The target is a cullin N-terminal domain-containing protein from rosids, and the sequence here may be just one domain of it.

Target sequence: MDRKTIEWDQGWHNIQNAITKLKRILEEKPEQPFSSEEYIELYTTIYNMCKQKPPHDYSQQLYDKYREAFEEYITSTVRNIDAYPIF

Starting binder sequence: MSRELTEEEKKVLKRLEDVLERVRELIKEIKDPNDPDRPMLEMLEEEIEFNIKFIKSGKVSKKQLLFASAFELLSALEVTILAIIREKKNQ

This is the structural model for those sequences.
Amino acid sequence: MDRKTIEWDQGWHNIQNAITKLKRILEEKPEQPFSSEEYIELYTTIYNMCKQKPPHDYSQQLYDKYREAFEEYITSTVRNIDAYPIF
Amino acid sequence: MSRELTEEEKKVLKRLEDVLERVRELIKEIKDPNDPDRPMLEMLEEEIEFNIKFIKSGKVSKKQLLFASAFELLSALEVTILAIIREKKNQ
Repeated sequence: MDRKTIEWDQGWHNIQNAITKLKRILEEKPEQPFSSEEYIELYTTIYNMCKQKPPHDYSQQLYDKYREAFEEYITSTVRNIDAYPIF
Repeated sequence: MSRELTEEEKKVLKRLEDVLERVRELIKEIKDPNDPDRPMLEMLEEEIEFNIKFIKSGKVSKKQLLFASAFELLSALEVTILAIIREKKNQ
């Protein structure tokens, strides 16, 4: 079976596109909400990148990059929400 | 005095509740009290619980709901990745 292997650059680019869309939505730019299909595609991309056989098992690299992006998002956006209680 | 939640608020709330359940399942699977994933998962659990309470209060603005939705998506993706990594460790 010749399944399409997701290379790091392609897979991470797709995830970054989703992150960019989230930022545009938060900036109140003209974007559509995430559809169910977009959520499923994103989950599928991440799942495949993490389940591929070596040397294309990207699970640890993806986790590290995602944690970095997640912490940056939380720091820059959650702290600036007026009604968000400080924890 | 409290208002009904909008349809969009209900959708975000449901997704947050789903992610919370997944986080709690991962915490429950941790047997090692020194597992470094536990404090991160517990912090995530608390943040999700906060967002759920906030939405249920009926006082979220449209912008705050967008933040909660973005937080939900990011949390769900992180939990998905971590669950796969942990499954591999358990072989």

All structures and outcomes here are computed rather than measured, with each mutation's effect inferred from a prediction of the complex.

## Design 1: position 66

The starting binder is the first template. With arginine in place of its Leu66, predicted affinity is about the same. The leucine, on the binder's third helix, rests against target Ile25, whereas arginine hydrogen-bonds to the backbone of target Glu31. A polar contact seems to compensate for the lost hydrophobic one, and the template keeps leucine.

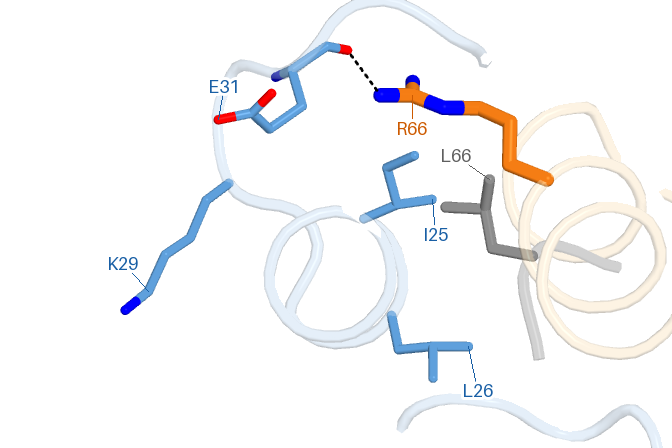
Arginine (orange) in place of binder Leu66 (gray), with target residues in blue, including Ile25 and Glu31. Throughout, dashed lines are the polar contacts of just the one model drawn; the discussion ignores those that don't recur across predictions.

## Design 2: position 81

Tryptophan in place of binder Ile81 is predicted to impair binding. This third-helix isoleucine nestles among target Ile46, Cys50, Leu62, Tyr63 and Tyr66. The mutant cannot be placed reliably on the target, so its contacts are unknown, but a bulky double ring probably exceeds the space that isoleucine fills. The template is unchanged.

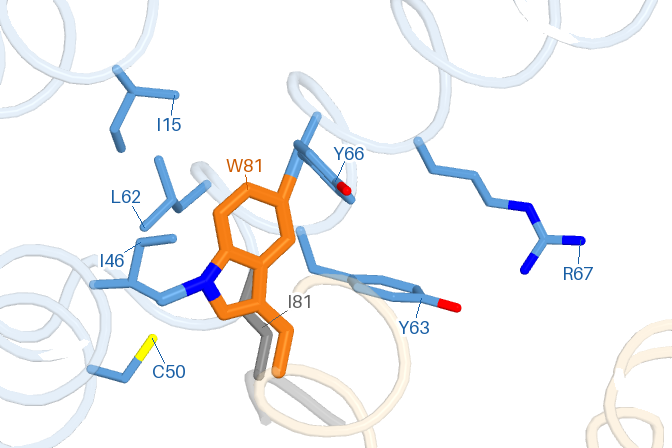
Tryptophan in place of binder Ile81, with target Ile46, Cys50, Leu62, Tyr63 and Tyr66.

## Design 3: position 46

Tyrosine in place of Glu46, on the binder's second helix, leaves predicted affinity level. The glutamate has no consistent partner on the target, and tyrosine only grazes target Ile86. An aromatic ring apparently adds little where it has so little surface to lie against, and the mutation is not kept.

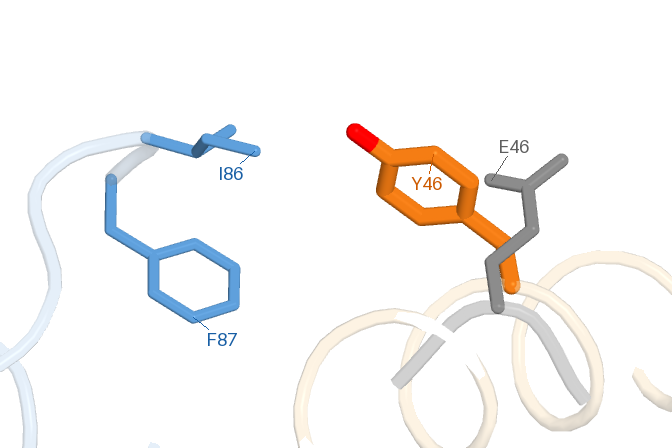
Tyrosine in place of binder Glu46, with target Ile86 and Phe87.

## Design 4: position 64

With isoleucine in place of Gln64, on the binder's third helix, predicted binding hardly changes. Glutamine brushes target Ala83, and isoleucine settles against it more fully. Elsewhere, binder Leu44 gains contact with target Phe70 while binder Leu73 loses target Leu42. These small changes may offset one another. Glutamine stays in the template.

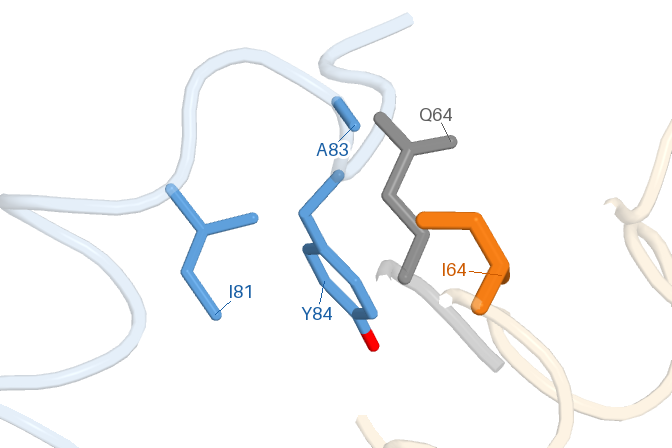
Isoleucine in place of binder Gln64, with target Ile81, Ala83 and Tyr84.

## Design 5: position 44

Valine in place of binder Leu44 has no clear effect on predicted affinity. Neither side chain at this second-helix position holds a steady contact with the target in this comparison, so shortening it probably removes little from the interface. The template retains leucine.

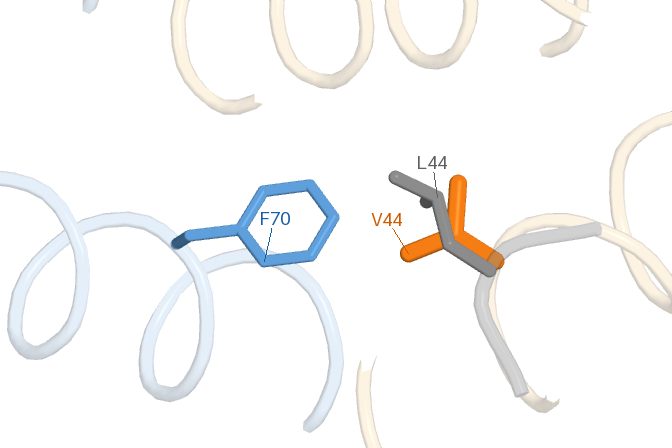
Valine in place of binder Leu44, with target Phe70.

## Design 6: position 50

Leucine goes in place of Phe50, on the binder's second helix, and predicted affinity holds steady. The phenylalanine ring lies against target Tyr84 and Pro85, while leucine only skims target Ile86. Aromatic rings often pair well with tyrosine and proline, yet this pairing appears dispensable. The mutation is not carried forward.

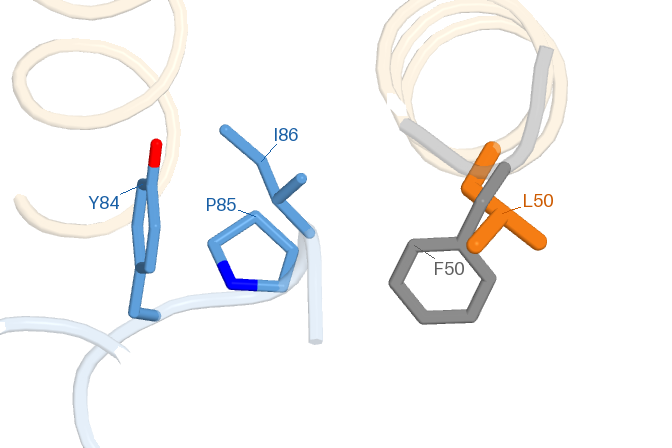
Leucine in place of binder Phe50, with target Tyr84, Pro85 and Ile86.

## Design 7: position 50

Isoleucine in place of binder Phe50 is also neutral for predicted binding. It gives up the ring's contacts with target Tyr84 and Pro85 and finds no lasting replacement. Together with the leucine variant, this suggests that a contact can be visible in a model without contributing much. Phenylalanine remains.

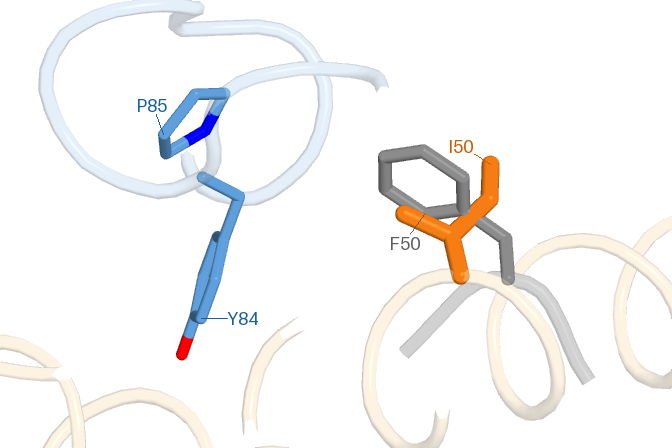
Isoleucine in place of binder Phe50, with target Tyr84 and Pro85.

## Design 8: position 67

With lysine in place of Phe67, on the binder's third helix, predicted affinity rises sharply. Phenylalanine touches target Leu26, Thr77 and Ile81. Lysine keeps the Leu26 contact, reaches target Tyr84 and forms a salt bridge with target Glu28. Its hydrocarbon stem and positive tip plausibly suit a spot where a hydrophobic residue lies near an acidic one.

The interface also shifts farther away. Binder Asp37 gains a hydrogen bond to target Tyr63 and a salt bridge with target Arg67, which binder Met40 now touches too. Some packing is lost, including that of binder Leu74 on target Tyr66. The benefit may therefore reflect a broader resettling as well as the new charge pair. This design becomes the template.

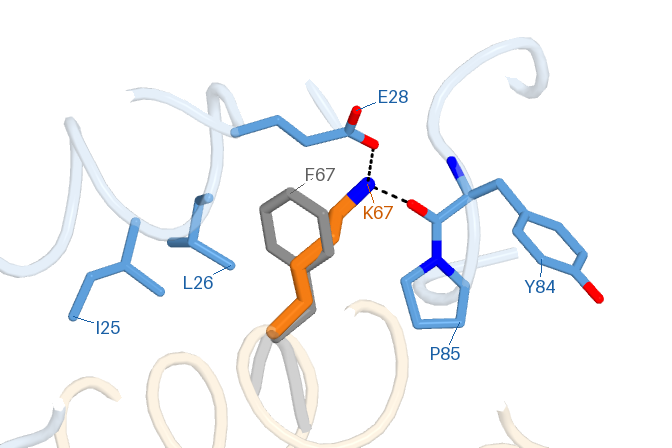
Lysine in place of binder Phe67, with the old binder overlaid on the new pose and target Leu26, Glu28 and Tyr84 shown.

## Design 9: position 47

Phenylalanine in place of Glu47, on the binder's second helix, lowers predicted affinity. Glutamate lies against target Val78, whereas the ring meets target Ile74 and Pro85. The salt bridge between binder Glu78 and target Arg67 also disappears. The new hydrophobic contacts look reasonable and do not readily explain the decline. The template keeps Glu47.

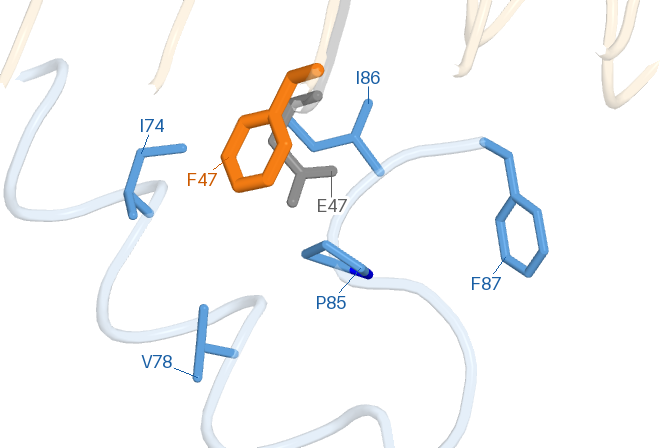
Phenylalanine in place of binder Glu47, with target Ile74, Val78 and Pro85.

## Design 10: position 73

With valine in place of binder Leu73, predicted affinity falls. Both side chains reach from the third helix to target Leu22, Phe34 and Tyr39. However, binder Met40 loses target Arg67 and Phe70, and binder Leu66 loses target Ile25. Valine is shorter and less favorable in a helix, so it may hold the same patch only at a cost to packing elsewhere. Leucine is retained.

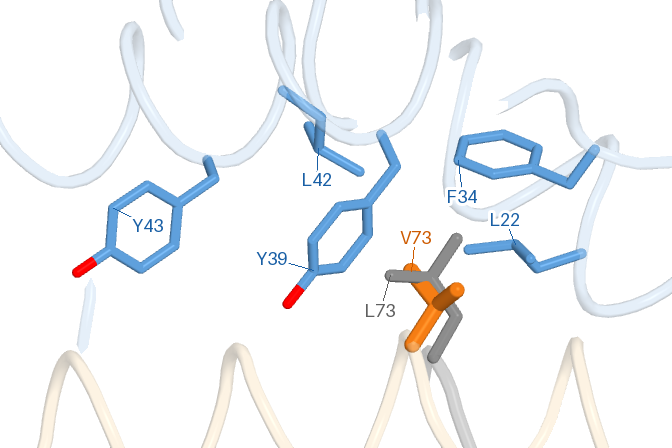
Valine in place of binder Leu73, with target Leu22, Phe34 and Tyr39.

## Design 11: position 47

Lysine in place of binder Glu47 is predicted to impair binding. It touches target Val78 just as glutamate does, but binder Met40 parts from target Arg67, and binder Lys63 loses its salt bridge with target Glu28. Since both an aromatic and a positive side chain fare worse here, the acidic group may help seat the binder. The mutation is dropped.

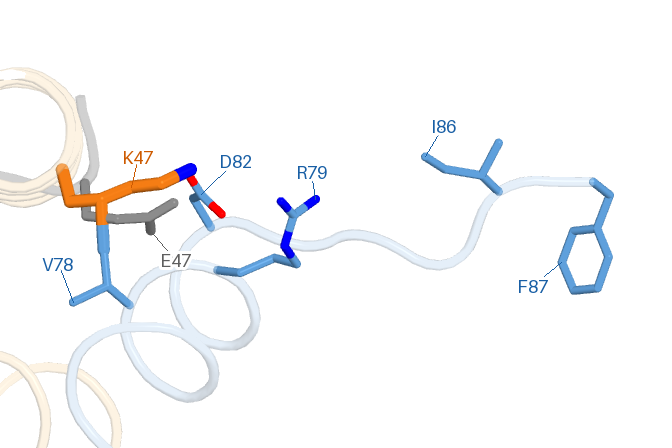
Lysine in place of binder Glu47, with target Val78, Arg79 and Asp82.

## Design 12: position 54

Histidine in place of Phe54, on the binder's second helix, reduces predicted affinity. In this template phenylalanine makes only glancing contact with target Pro85, and histidine has no stable partner. Binder Lys63 again loses its salt bridge with target Glu28. The local contacts explain little, so the effect may be indirect. Phe54 stays.

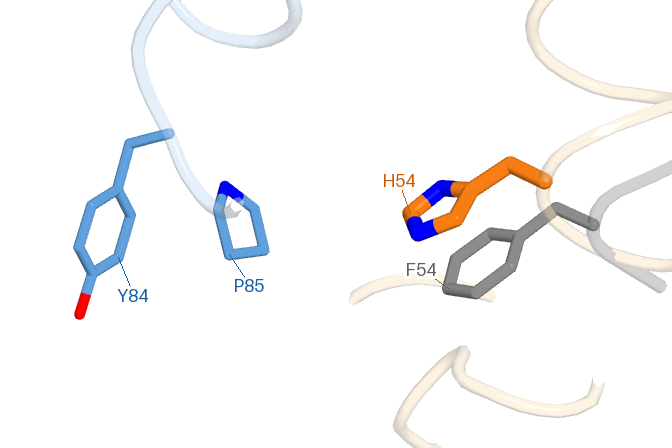
Histidine in place of binder Phe54, with target Tyr84 and Pro85.

## Design 13: position 78

Isoleucine in place of Glu78, on the binder's third helix, is predicted to improve binding. Glutamate lies against target Tyr66 and Phe70 and forms a salt bridge with target Arg67. Isoleucine gives up the bridge but keeps the aromatic neighbors, which probably suit a hydrocarbon better than a partly buried charge.

The binder's second helix also gains contacts: Met40 with target Tyr63, Met43 with target Phe70, and Glu47 through a hydrogen bond to target Tyr73. Binder Phe71 loses target Ile74, and the backbone of binder Leu74 loses its hydrogen bond to target Tyr66. This design, carrying Lys67 and Ile78, is the new template.

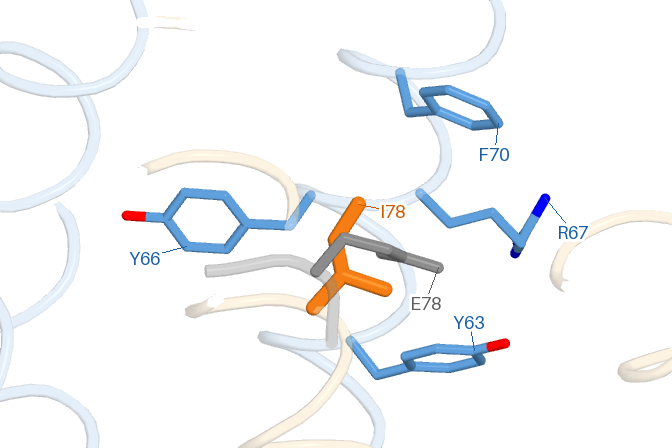
Isoleucine in place of binder Glu78, with target Tyr63, Tyr66, Arg67 and Phe70.

## Design 14: position 67

With isoleucine in place of binder Lys67, predicted affinity falls steeply. Isoleucine still touches target Glu28 but cannot form a salt bridge, and it loses lysine's contacts with target Leu26 and Tyr73. The second-helix contacts gained in the previous design vanish too. Both phenylalanine and isoleucine trail lysine by a wide margin, suggesting that this position benefits from reach and a positive charge. Lysine is kept.

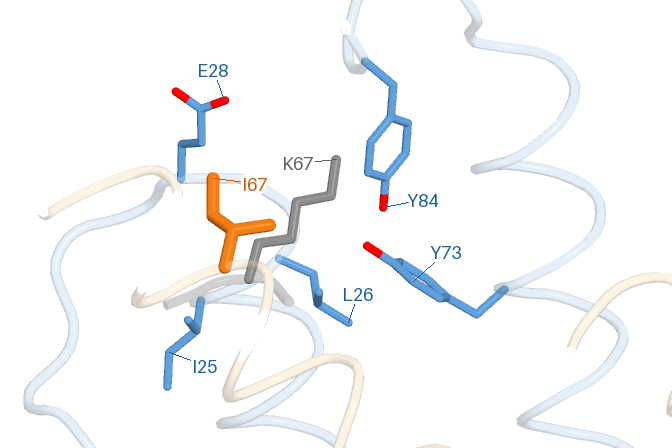
Isoleucine in place of binder Lys67, with target Leu26, Glu28 and Tyr73.

## Design 15: position 72

Valine in place of Glu72, on the binder's third helix, is predicted to impair binding severely. Glutamate scarcely reaches target Tyr39 and valine makes no consistent contact, so direct interactions do not account for the size of the loss. Farther off, binder Met43 separates from target Phe70, and binder Glu47 from target Tyr73. Valine may disturb the helix or its seating within the binder. The template keeps glutamate.

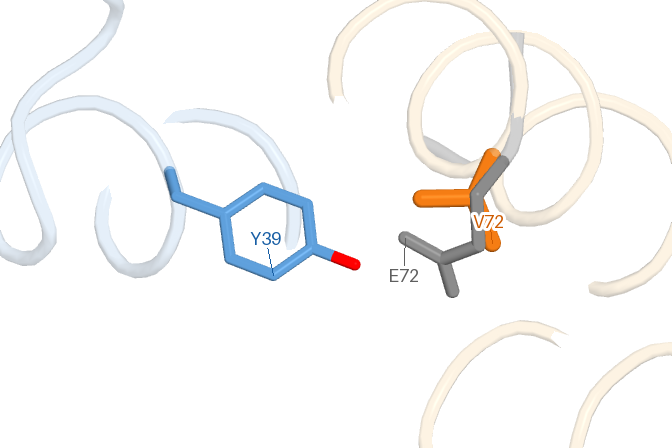
Valine in place of binder Glu72, with target Tyr39.

## Design 16: position 78

Leucine in place of binder Ile78 leaves predicted affinity about where it is. Leucine keeps target Tyr66 and Phe70 and adds target Tyr63 and Arg67. Among other shifts, however, binder Met40 and Met43 both lose target Phe70. Either hydrophobic side chain appears to serve here, and touching more residues brings no clear advantage. Isoleucine remains in the template.

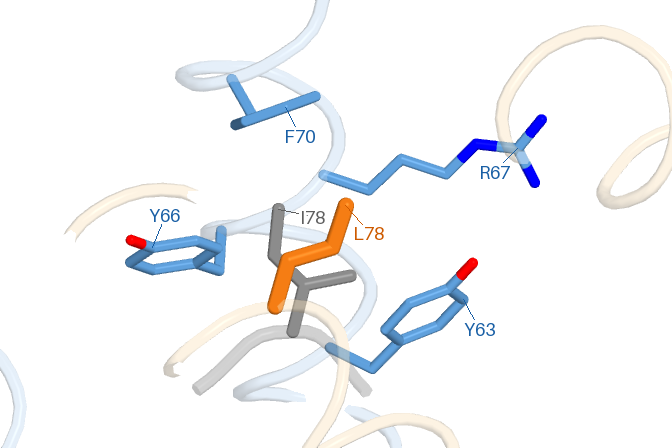
Leucine in place of binder Ile78, with target Tyr63, Tyr66, Arg67 and Phe70.

## Design 17: position 73

Aspartate in place of binder Leu73 brings a large fall in predicted affinity. Leucine spans target Leu22, Phe34 and Tyr39, while aspartate reaches only Leu22. Binder Met43 and Glu47 also lose their respective contacts with target Phe70 and Tyr73. A short, charged side chain probably underfills this hydrophobic patch and pays a price for shedding water. As with valine, the template keeps leucine.

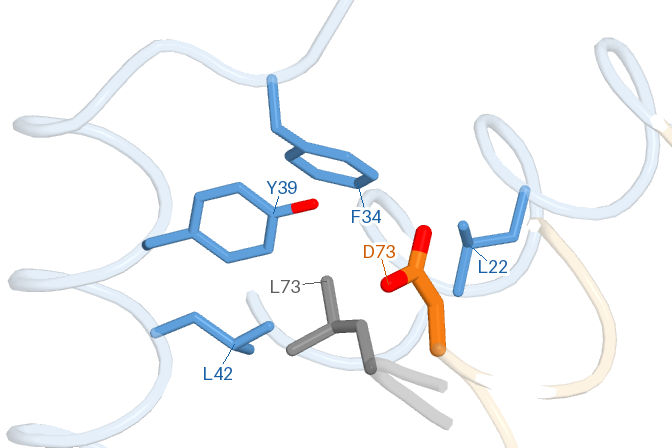
Aspartate in place of binder Leu73, with target Leu22, Phe34 and Tyr39.

## Design 18: position 64

With methionine in place of binder Gln64, predicted binding is essentially unchanged. Glutamine has no regular target contact in this template, and methionine just brushes target Glu28. Like the earlier isoleucine variant, this points to a tolerant position at the rim of the interface. The mutation is not adopted.

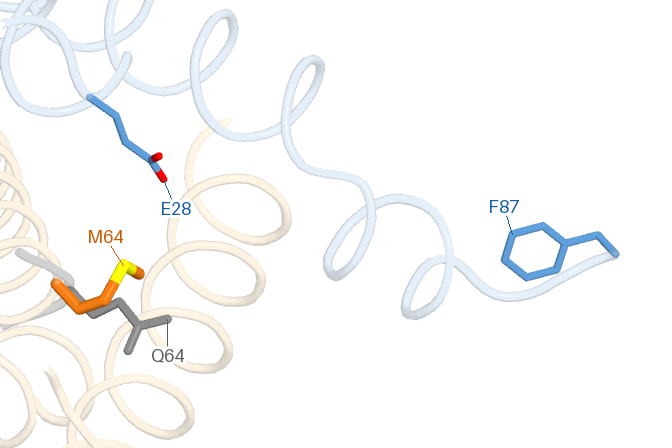
Methionine in place of binder Gln64, with target Glu28 and Phe87.

## Design 19: position 77

With histidine in place of Leu77, on the binder's third helix, predicted affinity rises. Leucine sits among target Leu42, Tyr43, Ile46 and Tyr66. Histidine retains only Ile46 and Tyr66 but adds a hydrogen bond to that tyrosine, while binder Leu74 loses contact with target Ala69. A ring that can both pack and partner the tyrosine hydroxyl seems to be worth more here than broader hydrophobic contact. The mutation is kept.

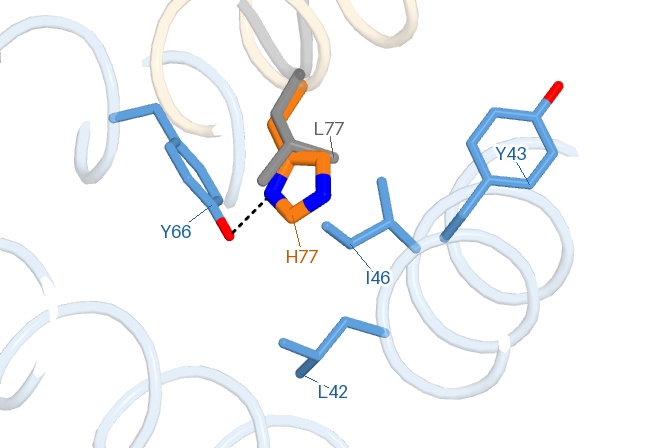
Histidine in place of binder Leu77, with target Leu42, Tyr43, Ile46 and Tyr66.

## The resulting binder

Design 19 is the best of the series, with predicted affinity far above that of the starting binder and a confidently modelled interface. It carries lysine in place of Phe67, histidine in place of Leu77 and isoleucine in place of Glu78.

Final binder sequence: MSRELTEEEKKVLKRLEDVLERVRELIKEIKDPNDPDRPMLEMLEEEIEFNIKFIKSGKVSKKQLLKASAFELLSAHIVTILAIIREKKNQ

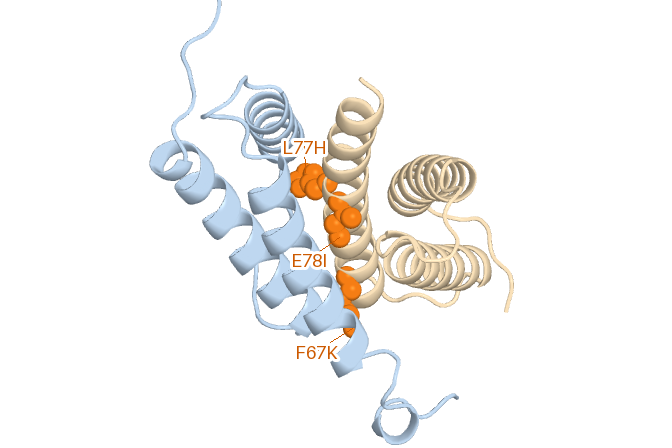
The whole final complex, with the target in pale blue, the binder in pale orange and the side chains that differ from the start as orange spheres.

## What this target wants

The predictions favor a binder whose third helix presents a mostly hydrophobic face: leucine at 73 against target Leu22, Phe34 and Tyr39, isoleucine or leucine at 78 against target Tyr66 and Phe70, and isoleucine at 81 in the pocket around target Ile46 and Leu62. Polar groups are favored where they meet a suitable partner, as with lysine at 67 beside target Glu28 and histidine at 77 beside target Tyr66.

The binder's second helix adds support through Met40 and Met43 on target Phe70, and through Glu47 bonded to target Tyr73. Binder Glu87 and Lys88 form salt bridges with target Lys51 and Asp57, respectively. Of these supporting residues, only Glu47 is tested by mutation.

The predictions disfavor tryptophan at binder position 81, shorter or acidic side chains at 73, hydrophobic ones at 67, and phenylalanine or lysine at 47. They also favor keeping binder Glu72 and Phe54, despite their scant contact with the target. The mutations tried at binder positions 44, 46, 50, 64 and 66 make little difference to predicted binding.